Q: The target is holo-[acyl-carrier-protein] synthase from a Verrucomicrobiales bacterium.

Target sequence: MIVGTGLDIIDVERVRAIHQRWGDRFLSRFLGDAEKAYFCAAADPAPGIAARFAAKEAVSKALGTGIGGRVGWHDIEIANEPSGRPNVTLQAGALEVLQELGGRQVLISLSHSQGQAAAMAVIEG

Starting nanobody, numbered sequentially: QVQLQESGGGLVQAGGSLRLSCAASGNDFEFYWFGWYRQAPGKEREFVAAILINDRTNYADSVKGRFTISRDNAKNTVYLQMNSLKPEDTAVYYCASDFRDYWGQGTQVTVSS

In silico complex, binder last:
Amino acid sequence: MIVGTGLDIIDVERVRAIHQRWGDRFLSRFLGDAEKAYFCAAADPAPGIAARFAAKEAVSKALGTGIGGRVGWHDIEIANEPSGRPNVTLQAGALEVLQELGGRQVLISLSHSQGQAAAMAVIEG
Amino acid sequence: QVQLQESGGGLVQAGGSLRLSCAASGNDFEFYWFGWYRQAPGKEREFVAAILINDRTNYADSVKGRFTISRDNAKNTVYLQMNSLKPEDTAVYYCASDFRDYWGQGTQVTVSS
Repeated sequence: MIVGTGLDIIDVERVRAIHQRWGDRFLSRFLGDAEKAYFCAAADPAPGIAARFAAKEAVSKALGTGIGGRVGWHDIEIANEPSGRPNVTLQAGALEVLQELGGRQVLISLSHSQGQAAAMAVIEG
Repeated sequence: QVQLQESGGGLVQAGGSLRLSCAASGNDFEFYWFGWYRQAPGKEREFVAAILINDRTNYADSVKGRFTISRDNAKNTVYLQMNSLKPEDTAVYYCASDFRDYWGQGTQVTVSS
């Protein structure tokens, strides 16, 4: 059963500019250490960083809260399986909200182009 | 780091409007993400609105359509425009940055019926 859905789209060039100006300080605002490490070797990390931002926004929308209230950026961790498939782990406030909704897992899909990154989230109960 | 100071609170009749301001001092105003939270007496502090990267905004359901968060980078100021105020909007309103890492002192909003 689907108990929530979320979608987000973000401008890659806006994210690139902020990352170029603020570097790790920017990434640390919404990514954990493992998530940041994923981008260390990328030649052009901006599309992937933008997709992760959009994914966390999409997850928060699927939870019904958005970012800022009960659910923060660091409550949502996104990692890639060896296949390249992204997965989501929730903790703290995000996990609590998931449980209150009767959700069992969060599934996401990410995509990006030169100009935009998009993510969708589905909560399965 | 950022230091935050709220202003613009006061007493207003139901249906009226107020604009809250949050003056930010310190370096790199454009770097910080901002939110407004509120706390009524005897209740927990609750989320009102946030302005994020790319000027993306998020609102609590109770204020959607009535409140607007914005920022002015030239003035290092975050605003909360509050329209169609209701008695249940009565609270101390706090400005916060970086998802509640830094807080202002709060400004009282009282909405009379």

A: All structures and binding effects here are model predictions, so experiments might show something different.

Q: Is Asp98Ser predicted to make the nanobody less effective at binding?

A: Yes, less effective. Asp98, in CDR3, rests against the target's Arg29 and forms a salt bridge with it. Serine lacks the charge, which may be the cause, but the mutant has no reliable pose to check.

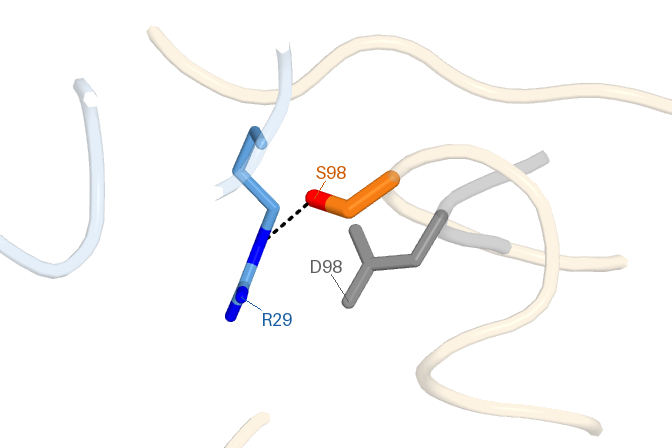
Asp98Ser beside the target's Arg29, with the old side chain gray, the new one orange and target residues blue. In every panel, a dashed line is a polar contact in that particular model; some don't hold up in repeat predictions, and the text doesn't count them.

Q: Is Phe31Ser a stronger or weaker predicted binder than the working design?

A: Neither, about on par. This CDR1 ring lies against the target's Trp22, Arg25, Phe26 and Arg29, while serine reaches only Trp22. The contacts don't explain why that costs so little. Phe31 stays.

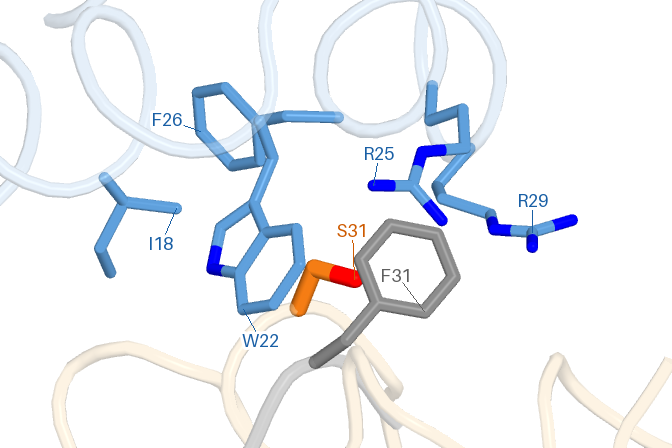
Phe31Ser with the target's Trp22, Arg25, Phe26 and Arg29.

Q: Good or bad for predicted binding: Arg56Leu?

A: Neither. In CDR2, Arg56 pairs with the target's Asp8 and hydrogen-bonds to the Ile9 backbone, but sits near the positive Lys61. Leucine only grazes this patch, so lost attraction and relieved repulsion may cancel.

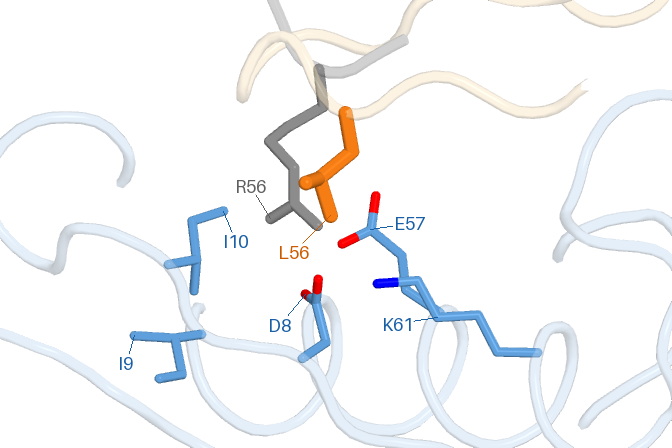
Arg56Leu with the target's Asp8, Ile9 and Lys61.

Q: Which word fits the modelled binding of Leu52Phe, stronger or weaker?

A: Stronger. Leucine at this CDR2 position meets the target's Ile67, and phenylalanine reaches Trp73 as well. The larger ring probably covers this hydrophobic patch more fully. The mutant becomes the working design.

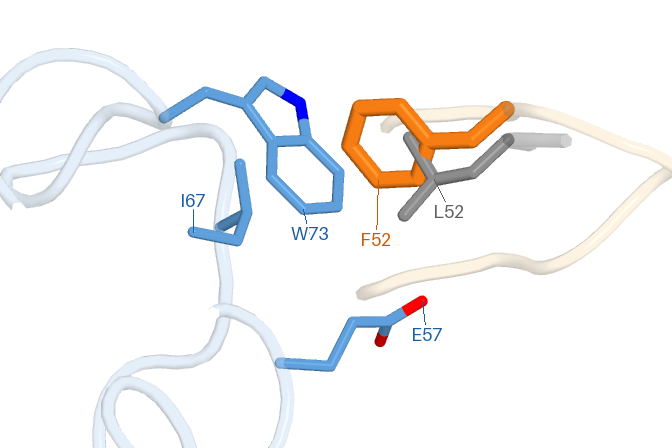
Leu52Phe with the target's Glu57, Ile67 and Trp73.

Q: Does Glu30Asp reduce predicted binding?

A: No, it is about equally effective. Either acid at this CDR1 position forms a salt bridge with the target's Arg21, so the shorter reach seems sufficient in this pose. Glu30 stays.

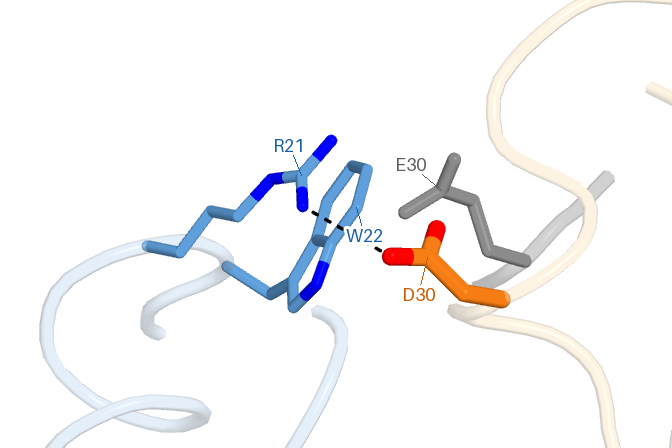
Glu30Asp with the target's Arg21 and Trp22.

Q: Should Phe52Asp bind more strongly or more weakly than the working design?

A: More weakly, by prediction. The ring's contacts with the target's Ile67 and Trp73 vanish, and a negative charge arrives near its Glu57. The binder's Trp33 also trades the target's Arg29 and Phe53 for Ile67 and Gly68. The site appears to prefer hydrophobic bulk.

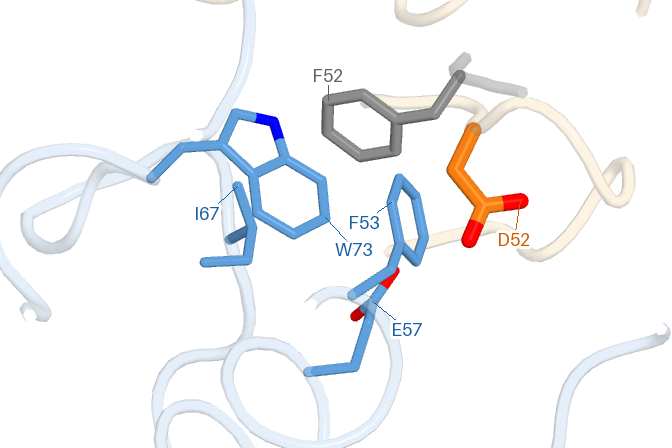
Phe52Asp with the target's Glu57, Ile67 and Trp73.

Q: Is Asn54Ser good or bad for computed binding?

A: Neither. Asn54, in CDR2, leans on the target's Arg14, which the smaller serine hardly reaches. That contact seems to matter little here, and asparagine stays.

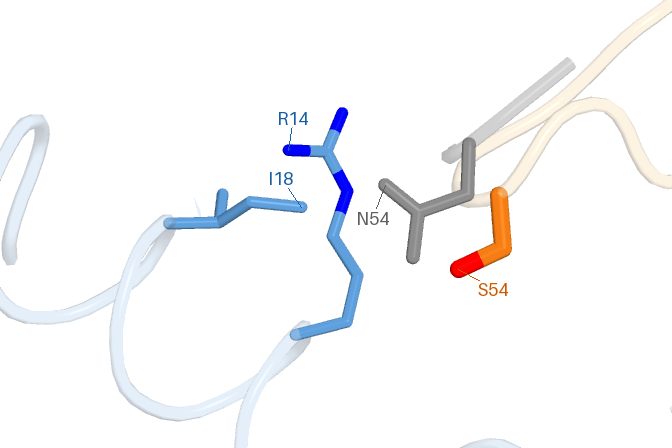
Asn54Ser with the target's Arg14 and Ile18.

Q: Pick the word for Arg56Val's predicted binding: stronger or weaker?

A: Neither; about equal. Arg56 now forms salt bridges with the target's Asp8 and Glu57, bonds to the Ile9 backbone and touches Ile10 and Phe53. Valine gives these up but also removes the charge near Lys61, perhaps an even trade again.

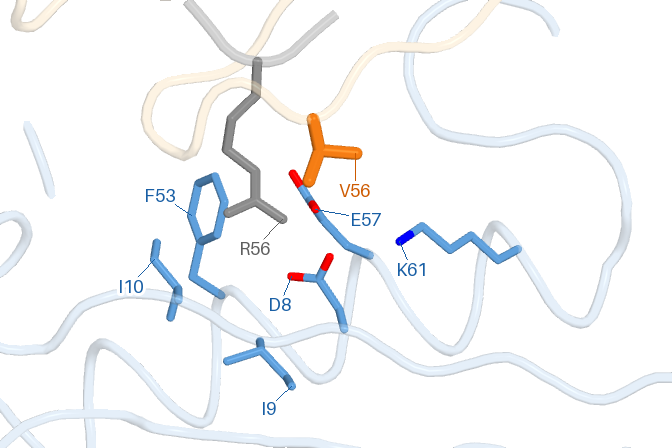
Arg56Val with the target's Asp8, Glu57 and Lys61.

Q: Does Arg56Ser make the modelled binder less effective?

A: No, more effective. Serine likewise sheds the salt bridges and the repulsion, but its hydroxyl hydrogen-bonds to the target's Glu57, which leucine and valine cannot do. That may tip the balance, although CDR1 contacts also rearrange, with the binder's Asp28 replacing Glu30 as the partner of the target's Arg21. Ser56 joins Phe52 in the working design.

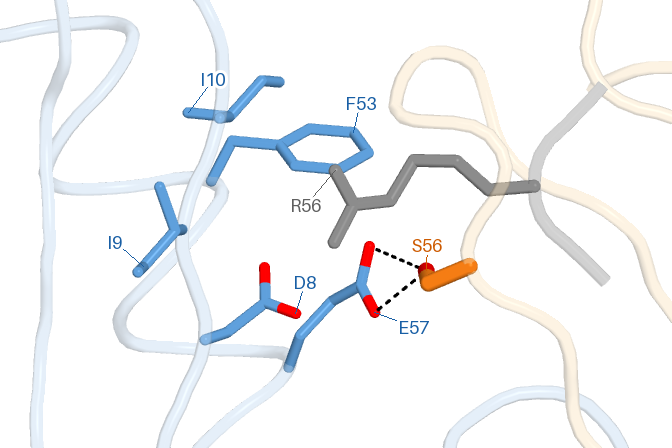
Arg56Ser with the target's Asp8, Ile9 and Glu57.

Q: Against that design, is Phe99Trp predicted to be stronger or weaker?

A: Stronger. Phe99, in CDR3, sits against the target's Ser28 and Arg29, whereas tryptophan settles on Ile67, Gly68, Gly72 and Trp73. Glycines leave backbone exposed, which plausibly suits a broad, flat ring. CDR1 also gains hydrogen bonds, from Asp28 to the target's Trp22 and from Tyr32 to its Arg25. The swap is kept.

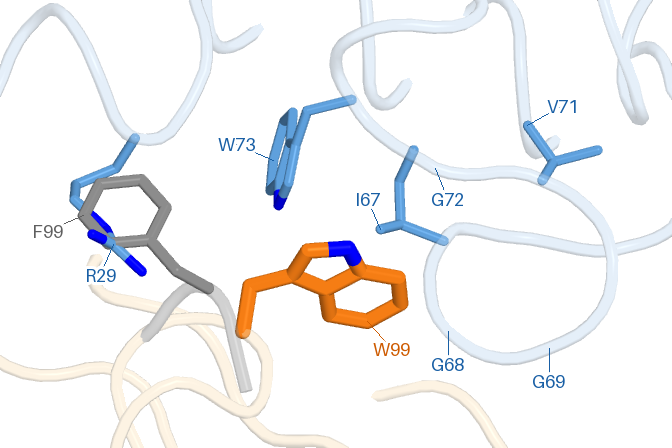
Phe99Trp with the target's Arg29, Ile67, Gly68, Gly72 and Trp73.

Q: Good or bad in the predictions: Asn54Thr?

A: Bad, by a wide margin. Asn54 now hydrogen-bonds to the target's Asp8 and the Ile9 backbone, and touches Ile10. With threonine the pose shifts, and the residue instead meets Arg14, Ile18 and Phe53. The amide seems to have become an anchor, a role it lacked when serine was tolerated.

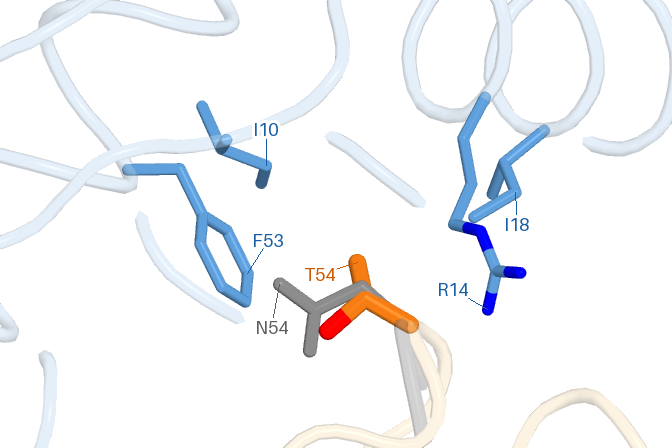
Asn54Thr with the target's Ile10, Arg14, Ile18 and Phe53, the old binder laid onto the new pose.

Q: Stronger or weaker for the computed binding of Ile53Phe?

A: Weaker. Ile53, in CDR2, nestles among the target's Ile10, Ile18, Phe26 and Phe53. The ring keeps these and adds Val15, but the binder's Glu30 and Tyr32 lose hydrogen bonds. The extra bulk may unsettle the surrounding fit.

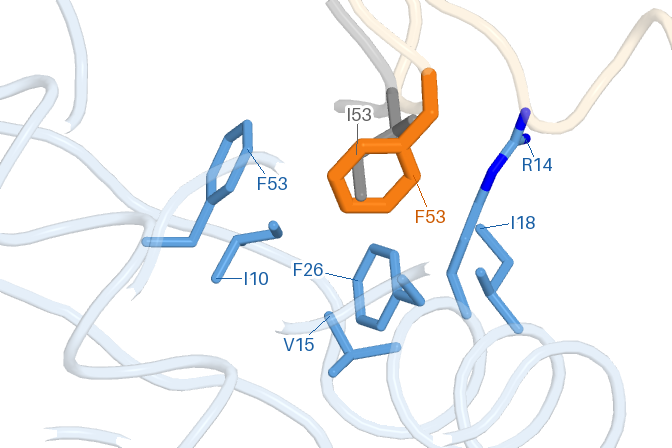
Ile53Phe with the target's Ile10, Val15, Ile18, Phe26 and Phe53.

Q: On the present working design, does Glu30Asp lower predicted binding?

A: Yes, this time it does. Both residues make a backbone hydrogen bond with the target's Arg14, but the binder's Asp28 loses its salt bridge to the target's Arg21 and its hydrogen bond to Trp22. The cost seems indirect, arising from how CDR1 now sits.

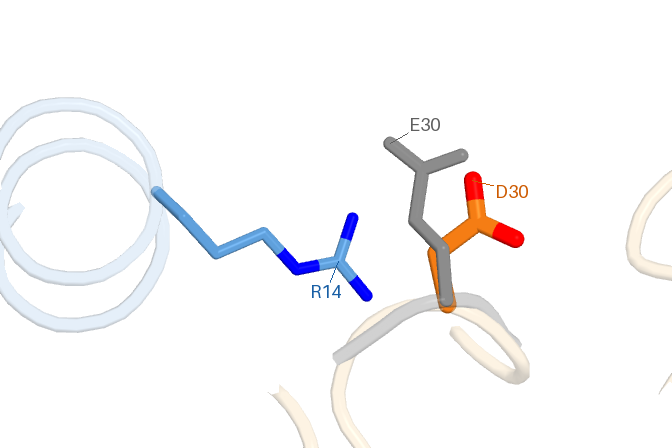
Glu30Asp with the target's Arg14.

Q: Is Ile53Glu expected to be a stronger or weaker binder than the working design?

A: Much weaker. No dependable pose emerges, so the new contacts are unknown. Presumably the hydrophobic pocket that holds isoleucine is a costly place to bury a charge.

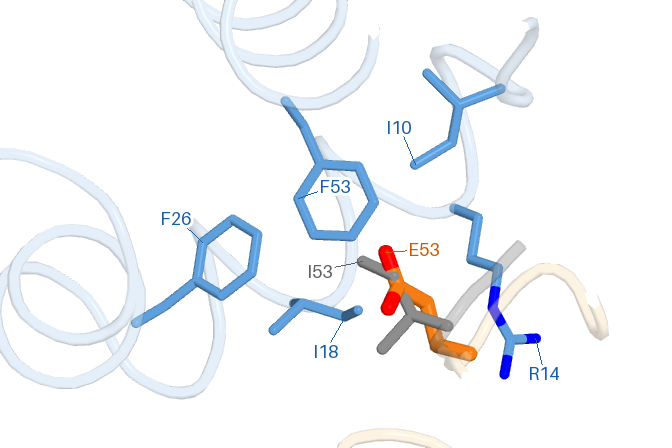
Ile53Glu laid onto the earlier design's pose, with the target's Ile10, Ile18, Phe26 and Phe53.

Q: Is Asp101Tyr good or bad for modelled binding?

A: Bad. Asp101, in CDR3, forms a salt bridge with the target's Arg29, while tyrosine merely brushes it. As with position 98, an acid seems to suit this arginine.

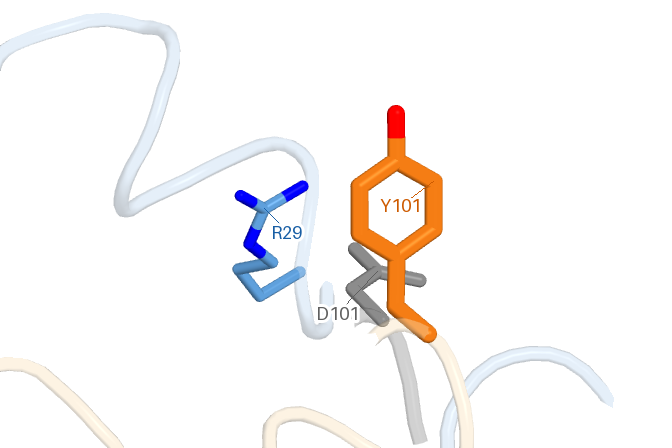
Asp101Tyr with the target's Arg29.

Q: Which describes Asn27Trp's predicted binding, stronger or weaker?

A: Weaker. Asn27, in CDR1, scarcely meets the target's Arg21, and tryptophan finds no lasting contact. The binder's Asp28 and Tyr32 lose their hydrogen bonds to the target's Trp22 and Arg25, suggesting that the large ring disturbs the loop.

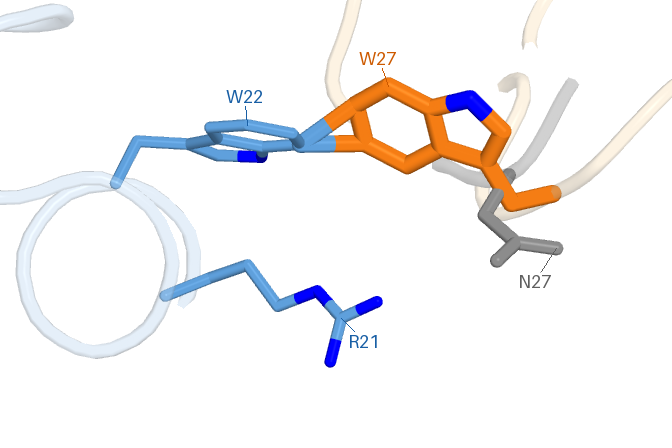
Asn27Trp with the target's Arg21 and Trp22.

Q: Which design comes out best overall?

A: The one carrying Leu52Phe, Arg56Ser and Phe99Trp. It is predicted to bind far better than the start, with a confidently modelled interface.

Final sequence: QVQLQESGGGLVQAGGSLRLSCAASGNDFEFYWFGWYRQAPGKEREFVAAIFINDSTNYADSVKGRFTISRDNAKNTVYLQMNSLKPEDTAVYYCASDWRDYWGQGTQVTVSS

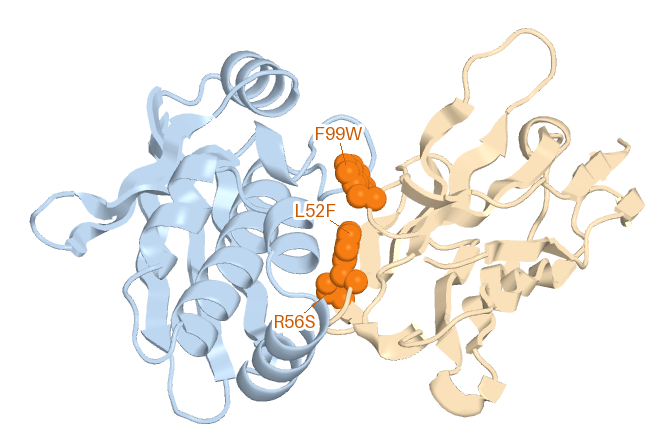
The final complex, target pale blue and binder pale orange, with side chains that differ from the start as orange spheres.

Q: What does this target want from a binder?

A: The predictions favor large aromatics at binder positions 52 and 99, covering the target's Ile67 and Trp73, and isoleucine at 53 in the pocket lined by the target's Ile10, Ile18, Phe26 and Phe53. The binder's Trp33 meets the same hydrophobic surface, and its framework Tyr37 and Phe47 meet the target's Gly68 loop, though no swap tests these three.

Around that core, they favor the binder's Asn54 bonding to the target's Asp8 and Ile9, a small hydroxyl at 56 for the target's Glu57, and acids at 98 and 101 beside its Arg29. In CDR1, keeping Asn27 and Glu30 appears to preserve Asp28's hold on the target's Arg21 and Trp22.

They disfavor acids at binder positions 52 and 53, extra bulk at 27 and 53, and threonine at 54. A swap tolerated in one design may carry a predicted cost once neighboring contacts change.